Researcher: A tyrosine sits on a helix of our target, with arginine and lysine for neighbours. The target is the ribonuclease P protein component from Bacillota: MDYRLDKTRRIINNNEYRLVYKHGKYEVGRLCVLYRMPVAKQKTRIGFVTGKKVGCAVERNRARRLMKEVYRLNQHQIREGYHIVIVGRGPLKDATYERAEKEILYLLRKSKLLV

The starting design is a 71-residue minibinder: EENLTPEEAFEEFNALGMELFLRYEEAGGEDLDIFSREDVEEVRRLAERSLGGDLSDINPEFAEFIRALLQ

A model of the two together, with the target as the first chain:
Amino acid sequence: MDYRLDKTRRIINNNEYRLVYKHGKYEVGRLCVLYRMPVAKQKTRIGFVTGKKVGCAVERNRARRLMKEVYRLNQHQIREGYHIVIVGRGPLKDATYERAEKEILYLLRKSKLLV
Amino acid sequence: EENLTPEEAFEEFNALGMELFLRYEEAGGEDLDIFSREDVEEVRRLAERSLGGDLSDINPEFAEFIRALLQ
Repeated sequence: MDYRLDKTRRIINNNEYRLVYKHGKYEVGRLCVLYRMPVAKQKTRIGFVTGKKVGCAVERNRARRLMKEVYRLNQHQIREGYHIVIVGRGPLKDATYERAEKEILYLLRKSKLLV
Repeated sequence: EENLTPEEAFEEFNALGMELFLRYEEAGGEDLDIFSREDVEEVRRLAERSLGGDLSDINPEFAEFIRALLQ
């Protein structure tokens, strides 16, 4: 029962991010946009992004941590074989954990990423 | 404000550009005049800083929108 989201589960190089934006499909929610791209026979990796529309640096950091925490606590439900990018939108800065979790799980399900 | 590396600019470009793209689609996908000059010029600056005018590293439909937005 290890909920850690360590570096082996994170997208860490620019080419991986670029490929997800180039080839991935996306689903849109009020709090975030979720991109995913199949990557055969690899562990699922995830990246979290916020832009300036989310807020100041402190607000953007909180928003990234919130998305990371939601994913971390739910990662046992996530299919392997994907690179995922979740991009926070403006309303995320004021979201509770519960709202963020509900929407992110919805987007994961809609993207067919839940086991 | 911040001195952005090309990679930081790419992240900002995709975040801002996607917000404008979603508003464009919500408005029916026909009118680019709904955007402020400020937002258009910020997208232009971020695109130049991050991609140097090459939109091959993003989703094709999104790239088509960006080309139309920036003319």

How are its variants compared?

Modeller: Structures and outcomes alike are computed, not measured, with binding judged from each predicted interface. Your tyrosine is the target's Tyr21, and the binder's first helix lies across the site around it.

Researcher: On that binder helix, what does glutamate 19 to tyrosine do?

Modeller: It ranks far lower than the start, which remains the running best. Glu19 forms a salt bridge with the target's Arg89, whereas the variant has no reliable placement. Losing that charge pair is a likely cause.

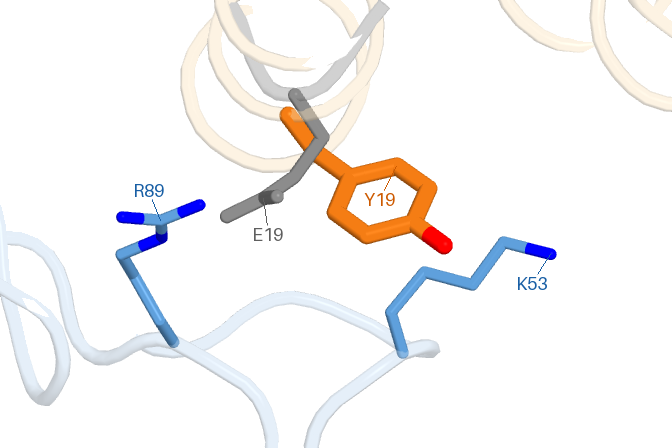
Glutamate 19 to tyrosine, with the old side chain gray, the new one orange, and target residues Lys53 and Arg89 blue. Dashes in these pictures mark polar contacts in a single prediction; some don't hold up in repeat predictions, and the text doesn't count them.

Researcher: And isoleucine 58 to tryptophan, in a binder loop?

Modeller: That scores below the start and is dropped. Ile58 only grazes the target's Tyr21 and Lys22, and with tryptophan the complex becomes uncertain. The loop may not accommodate so large a ring.

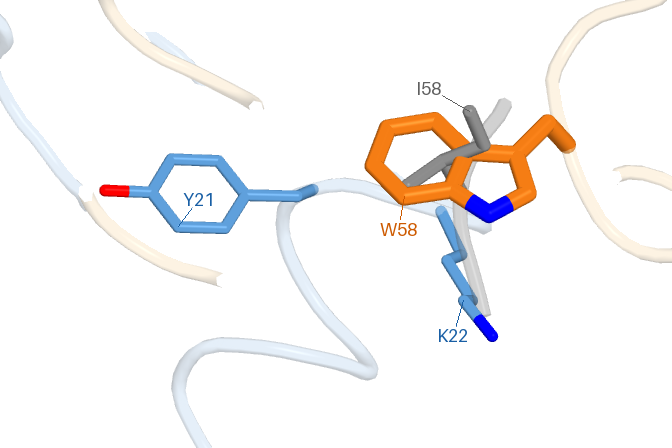
Isoleucine 58 to tryptophan, beside target Tyr21 and Lys22.

Researcher: What about glutamate 11 to leucine, in the first helix?

Modeller: It ranks far higher and becomes the running best. Glu11 rests against the target's Val49; leucine keeps that contact and adds the target's Tyr17. Removing a charge from this largely nonpolar patch probably helps.

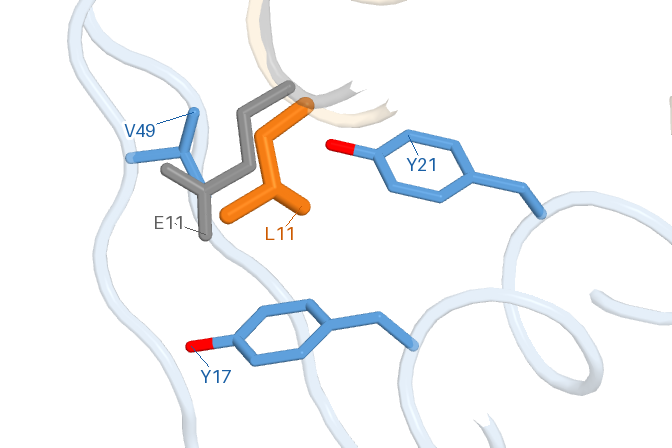
Glutamate 11 to leucine, with target Tyr17, Tyr21 and Val49.

Researcher: The next step combines phenylalanine 10 to isoleucine, glutamate 19 to proline and, in the second helix, leucine 51 to lysine.

Modeller: Together they score far below the running best and are discarded. Phe10 lies against the target's Arg18 and Tyr21, Glu19 pairs with its Arg89, and Leu51 skims its Arg18. The variant cannot be placed with confidence. Proline could distort the helix as well as remove a charge, but no single change can be blamed.

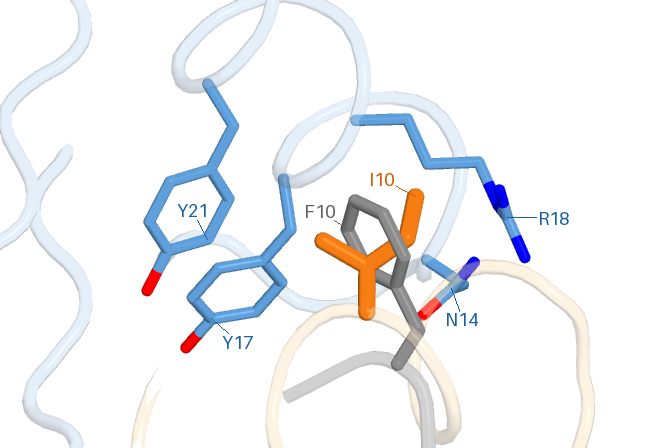
Phenylalanine 10 to isoleucine, overlaid on the earlier design's pose, with target Asn14, Tyr17, Arg18 and Tyr21.

Researcher: How about glutamate 7 to aspartate, leucine 22 to alanine and serine 50 to glycine?

Modeller: This set outperforms the running best in silico, and all three carry forward. In the first helix, Glu7 touches the target's Asn14; the shorter Asp7 also hydrogen-bonds to it and forms a salt bridge with target Arg18. Ala22 meets target Arg89, where Leu22 meets target Val28. In the second helix, Gly50 keeps serine's backbone hydrogen bond to Arg18. The binder also gains a backbone bond from Pro6 to that arginine, and contacts from Met18 to target Val33 and Glu19 to target Lys53. The richer network around Arg18 may explain the gain, though no change is isolated.

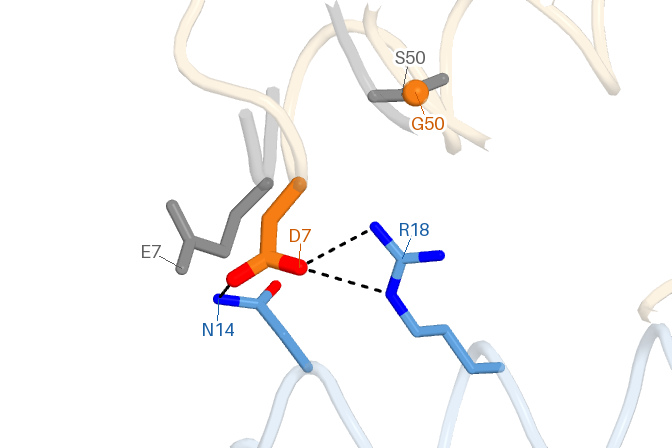
Glutamate 7 to aspartate and serine 50 to glycine, with target Asn14 and Arg18.

Researcher: What happens with phenylalanine 10 to tryptophan?

Modeller: It is predicted to bind far worse, so phenylalanine stays. Tryptophan still touches the target's Arg18 and Tyr21 and adds its Tyr17. However, the binder's Pro6 and Gly50 lose their backbone bonds to Arg18, and its Met18 leaves target Tyr26. The larger ring seems to disturb the surrounding fit.

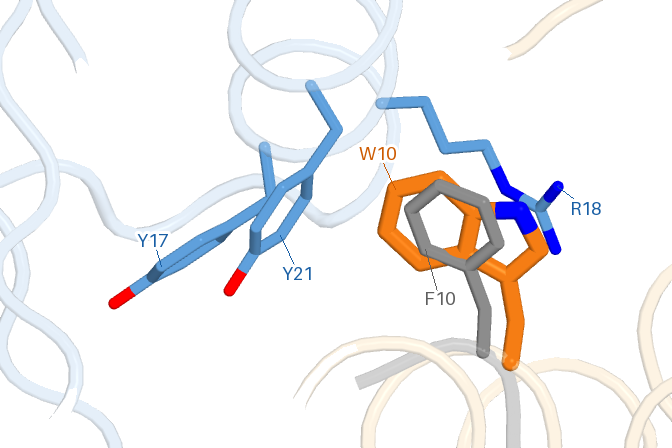
Phenylalanine 10 to tryptophan, with target Tyr17, Arg18 and Tyr21.

Researcher: And asparagine 59 to isoleucine, in the loop before the third helix?

Modeller: It ranks lower and is set aside. Both residues bond backbone to backbone with target Tyr21 and touch target Tyr26. Isoleucine reaches the target's Tyr35 but cannot make asparagine's hydrogen bond to its Gly24 backbone. Binder Glu12 also loses its bond to the backbone of target Lys52. The added nonpolar contact apparently fails to repay those losses.

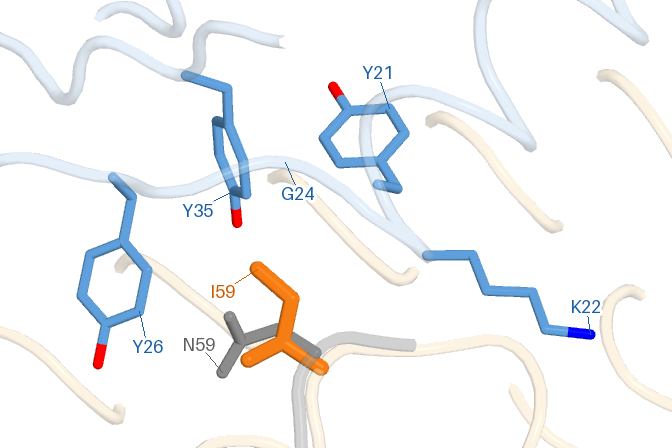
Asparagine 59 to isoleucine, with target Tyr21, Lys22, Gly24, Tyr26 and Tyr35.

Researcher: What does leucine 11 to asparagine give?

Modeller: The two rank about level, and leucine is retained. Here Leu11 leans on target Tyr17, while asparagine only brushes the target's Asn14, Tyr17, Tyr21 and Val49. This suggests the earlier gain owes more to removing glutamate than to leucine's packing.

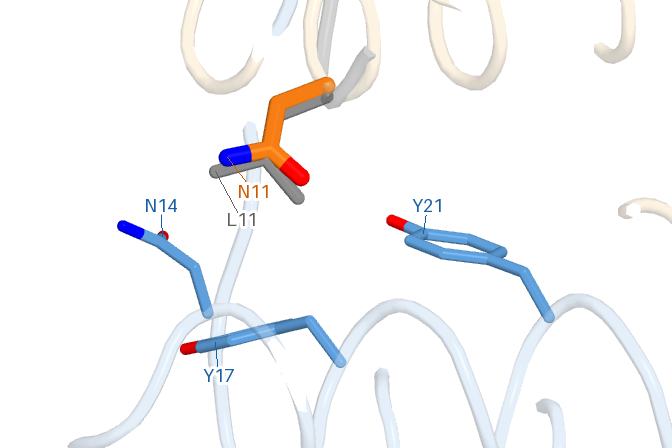
Leucine 11 to asparagine, near target Asn14, Tyr17 and Tyr21.

Researcher: How does glutamate 19 to tyrosine fare on the current running best?

Modeller: It again scores far below, and is rejected. Glu19 now lies against the target's Lys53 and Arg89, pairs with that arginine's charge and hydrogen-bonds to the backbone of target Gly90. Tyrosine yields no dependable complex, probably because a neutral ring cannot replace the carboxylate in this basic patch.

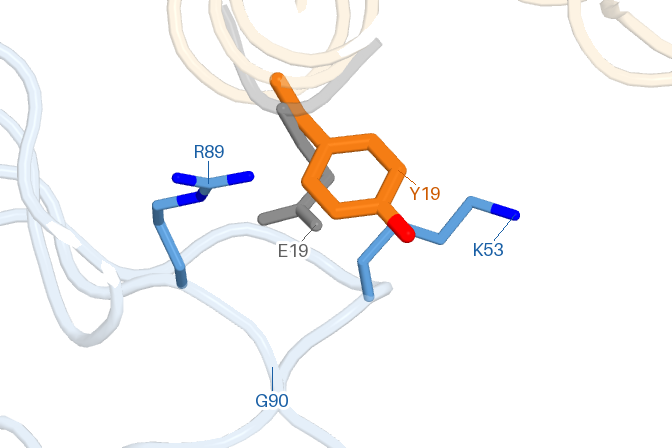
Glutamate 19 to tyrosine, with target Lys53, Arg89 and Gly90.

Researcher: Take methionine 18 to phenylalanine, aspartate 57 to glutamine and asparagine 59 to tyrosine together.

Modeller: That variant ranks far lower and is not kept. On the first helix, Phe18 covers the same target residues as methionine: Tyr26, Val33 and Tyr35. In the loop, Gln57 trades a salt bridge with target Lys22 for a hydrogen bond to target Arg18, and Tyr59 touches target Gly24 without bonding to it. Binder Ala22 also leaves target Arg89. Two added rings may crowd the interface, but their effects cannot be separated.

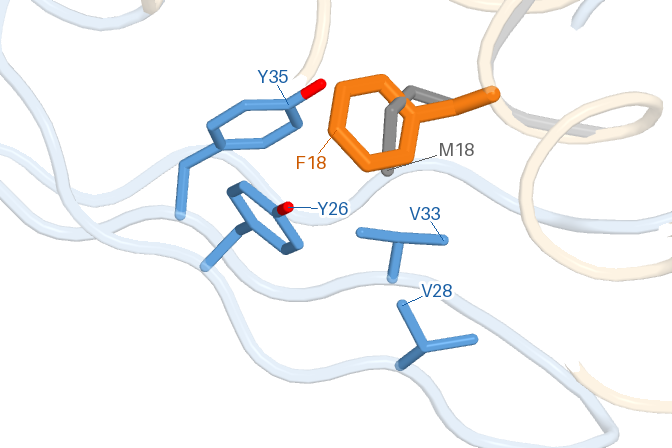
Methionine 18 to phenylalanine, with target Tyr26, Val28, Val33 and Tyr35.

Researcher: And phenylalanine 21 to tryptophan, on the binder's first helix?

Modeller: It underperforms in silico, so Phe21 remains. Either ring sits against target Tyr26. Binder Leu16 gains contact with target Lys52, but hydrogen bonds disappear from Pro6 to target Arg18 and from Asn59 to target Gly24. The extra bulk may nudge those partners apart.

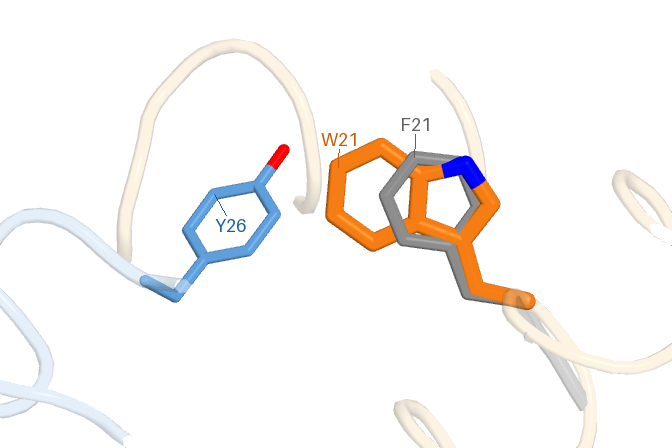
Phenylalanine 21 to tryptophan, beside target Tyr26.

Researcher: What about the binder's asparagine 14 to histidine, alanine 22 to isoleucine and aspartate 33 to serine?

Modeller: This step scores about the same, leaving the running best unchanged. On the first helix, His14 keeps asparagine's contact with target Tyr21 and adds target Tyr35, while Ile22 swaps target Arg89 for Val28. Loop position 33 makes no lasting contact either way. Binder Asp7 now bonds to target Asn14 through backbone, and the hydrogen bonds from Pro6 and Glu12 to the target vanish. Gains and losses may cancel.

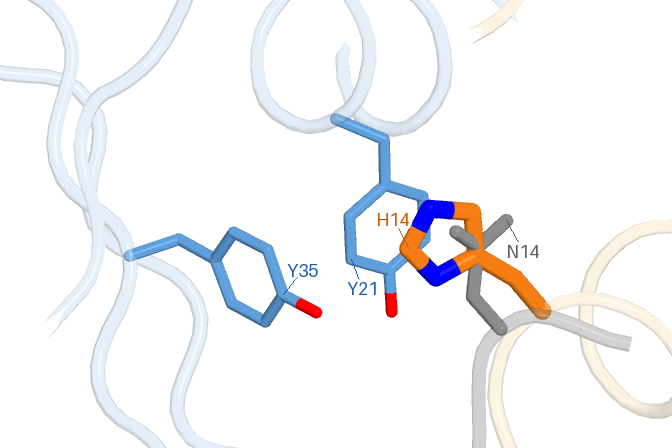
Asparagine 14 to histidine, with target Tyr21 and Tyr35.

Researcher: Then aspartate 7 to tryptophan, phenylalanine 10 to serine and arginine 23 to glutamate, all in the first helix?

Modeller: The combination is predicted to bind far worse and is dropped. Trp7 keeps contact with target Asn14 and adds target Tyr17, but gives up the salt bridge to target Arg18. Ser10 loses phenylalanine's contacts. Glu23 removes a positive charge near target Lys53, yet hardly reaches target Arg89. The binder also loses Glu19's salt bridge and the backbone bonds from Pro6 and Gly50. Dismantling the Arg18 network plausibly outweighs any relief of repulsion.

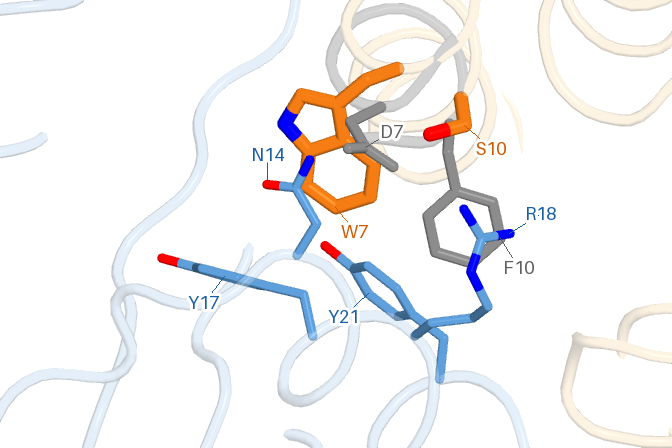
Aspartate 7 to tryptophan and phenylalanine 10 to serine, with target Asn14, Tyr17, Arg18 and Tyr21.

Researcher: What does aspartate 57 to glutamine do alone?

Modeller: It ranks higher and becomes the running best. Asp57 forms a salt bridge with target Lys22, whereas glutamine only lightly touches the target's Arg18, Tyr21 and Lys22. The contacts do not explain this gain.

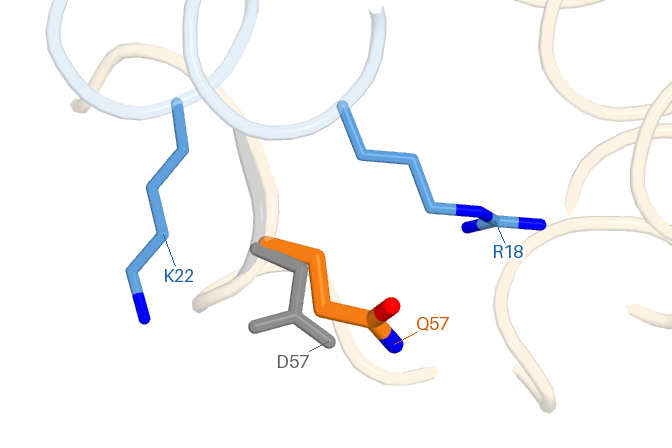
Aspartate 57 to glutamine, near target Arg18 and Lys22.

Researcher: And the binder's asparagine 14 to methionine?

Modeller: It roughly ties with the running best, so asparagine stays. Methionine keeps target Tyr21 and adds target Tyr35, but binder Glu12 lets go of the target's Gly51 and Lys52, perhaps offsetting the new contact.

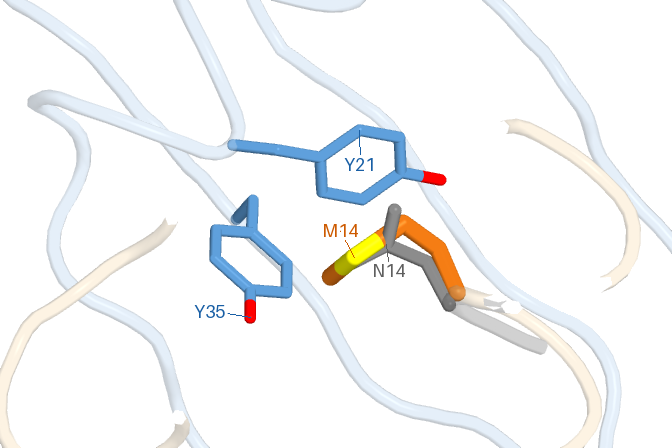
Asparagine 14 to methionine, with target Tyr21 and Tyr35.

Researcher: How about proline 6 to isoleucine, phenylalanine 10 to glutamate and, in the third helix, proline 60 to arginine?

Modeller: They score far below the running best, and none is kept. Pro6 bonds to target Arg18 and Pro60 grazes target Lys22, but neither replacement holds a contact. Glu10 forms a salt bridge with Arg18 in place of phenylalanine's packing against it and target Tyr21. The binder shifts, its Asp7 loses Arg18, and its Met18 leaves target Tyr26 and Val33. A charge pair seems a poor substitute for the ring, though the other changes may contribute.

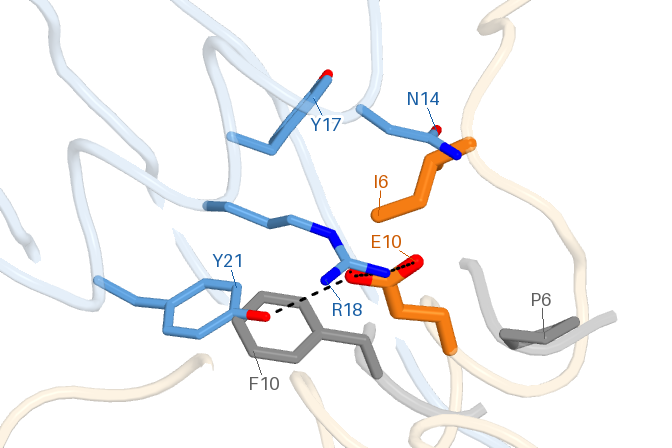
Phenylalanine 10 to glutamate and proline 6 to isoleucine, with target Asn14, Tyr17, Arg18 and Tyr21.

Researcher: Which design comes out best overall?

Modeller: The one carrying Asp7, Leu11, Ala22, Gly50 and Gln57. It ranks far higher than the start, with a confidently predicted interface: EENLTPDEAFLEFNALGMELFARYEEAGGEDLDIFSREDVEEVRRLAERGLGGDLSQINPEFAEFIRALLQ

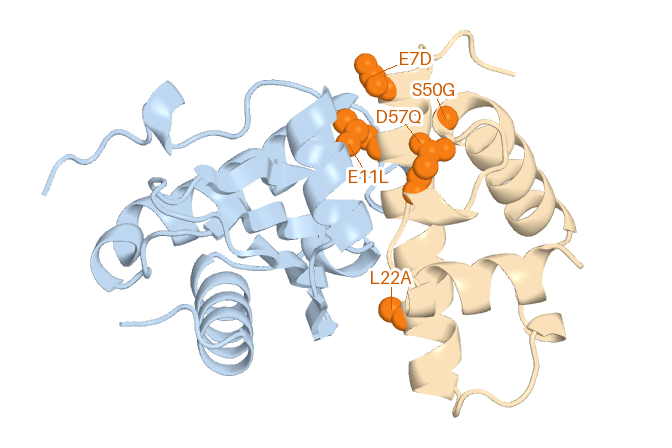
The final complex, with the target pale blue, the binder pale orange and side chains that differ from the start as orange spheres.

Researcher: So what does this target want from a binder?

Modeller: The predictions favor a helix that lays nonpolar side chains on the target's tyrosines and offers acids to its basic residues. Binder Phe10 covers target Arg18 and Tyr21, while binder Met18 and Phe21 meet the strand surface around target Tyr26. The acids pair Glu19 with target Arg89, Asp7 with target Arg18, and Asp39 and Glu42 with target Lys53 and Lys52.

On the binder, the predictions also favor an uncharged residue at 11, glutamine over aspartate at 57, and a hydrogen-bonding asparagine at 59, while position 14 appears tolerant. They argue against replacing Phe10 or Glu19, against tryptophan at 10, 21 or 58, and against adding contacts at the expense of existing hydrogen bonds.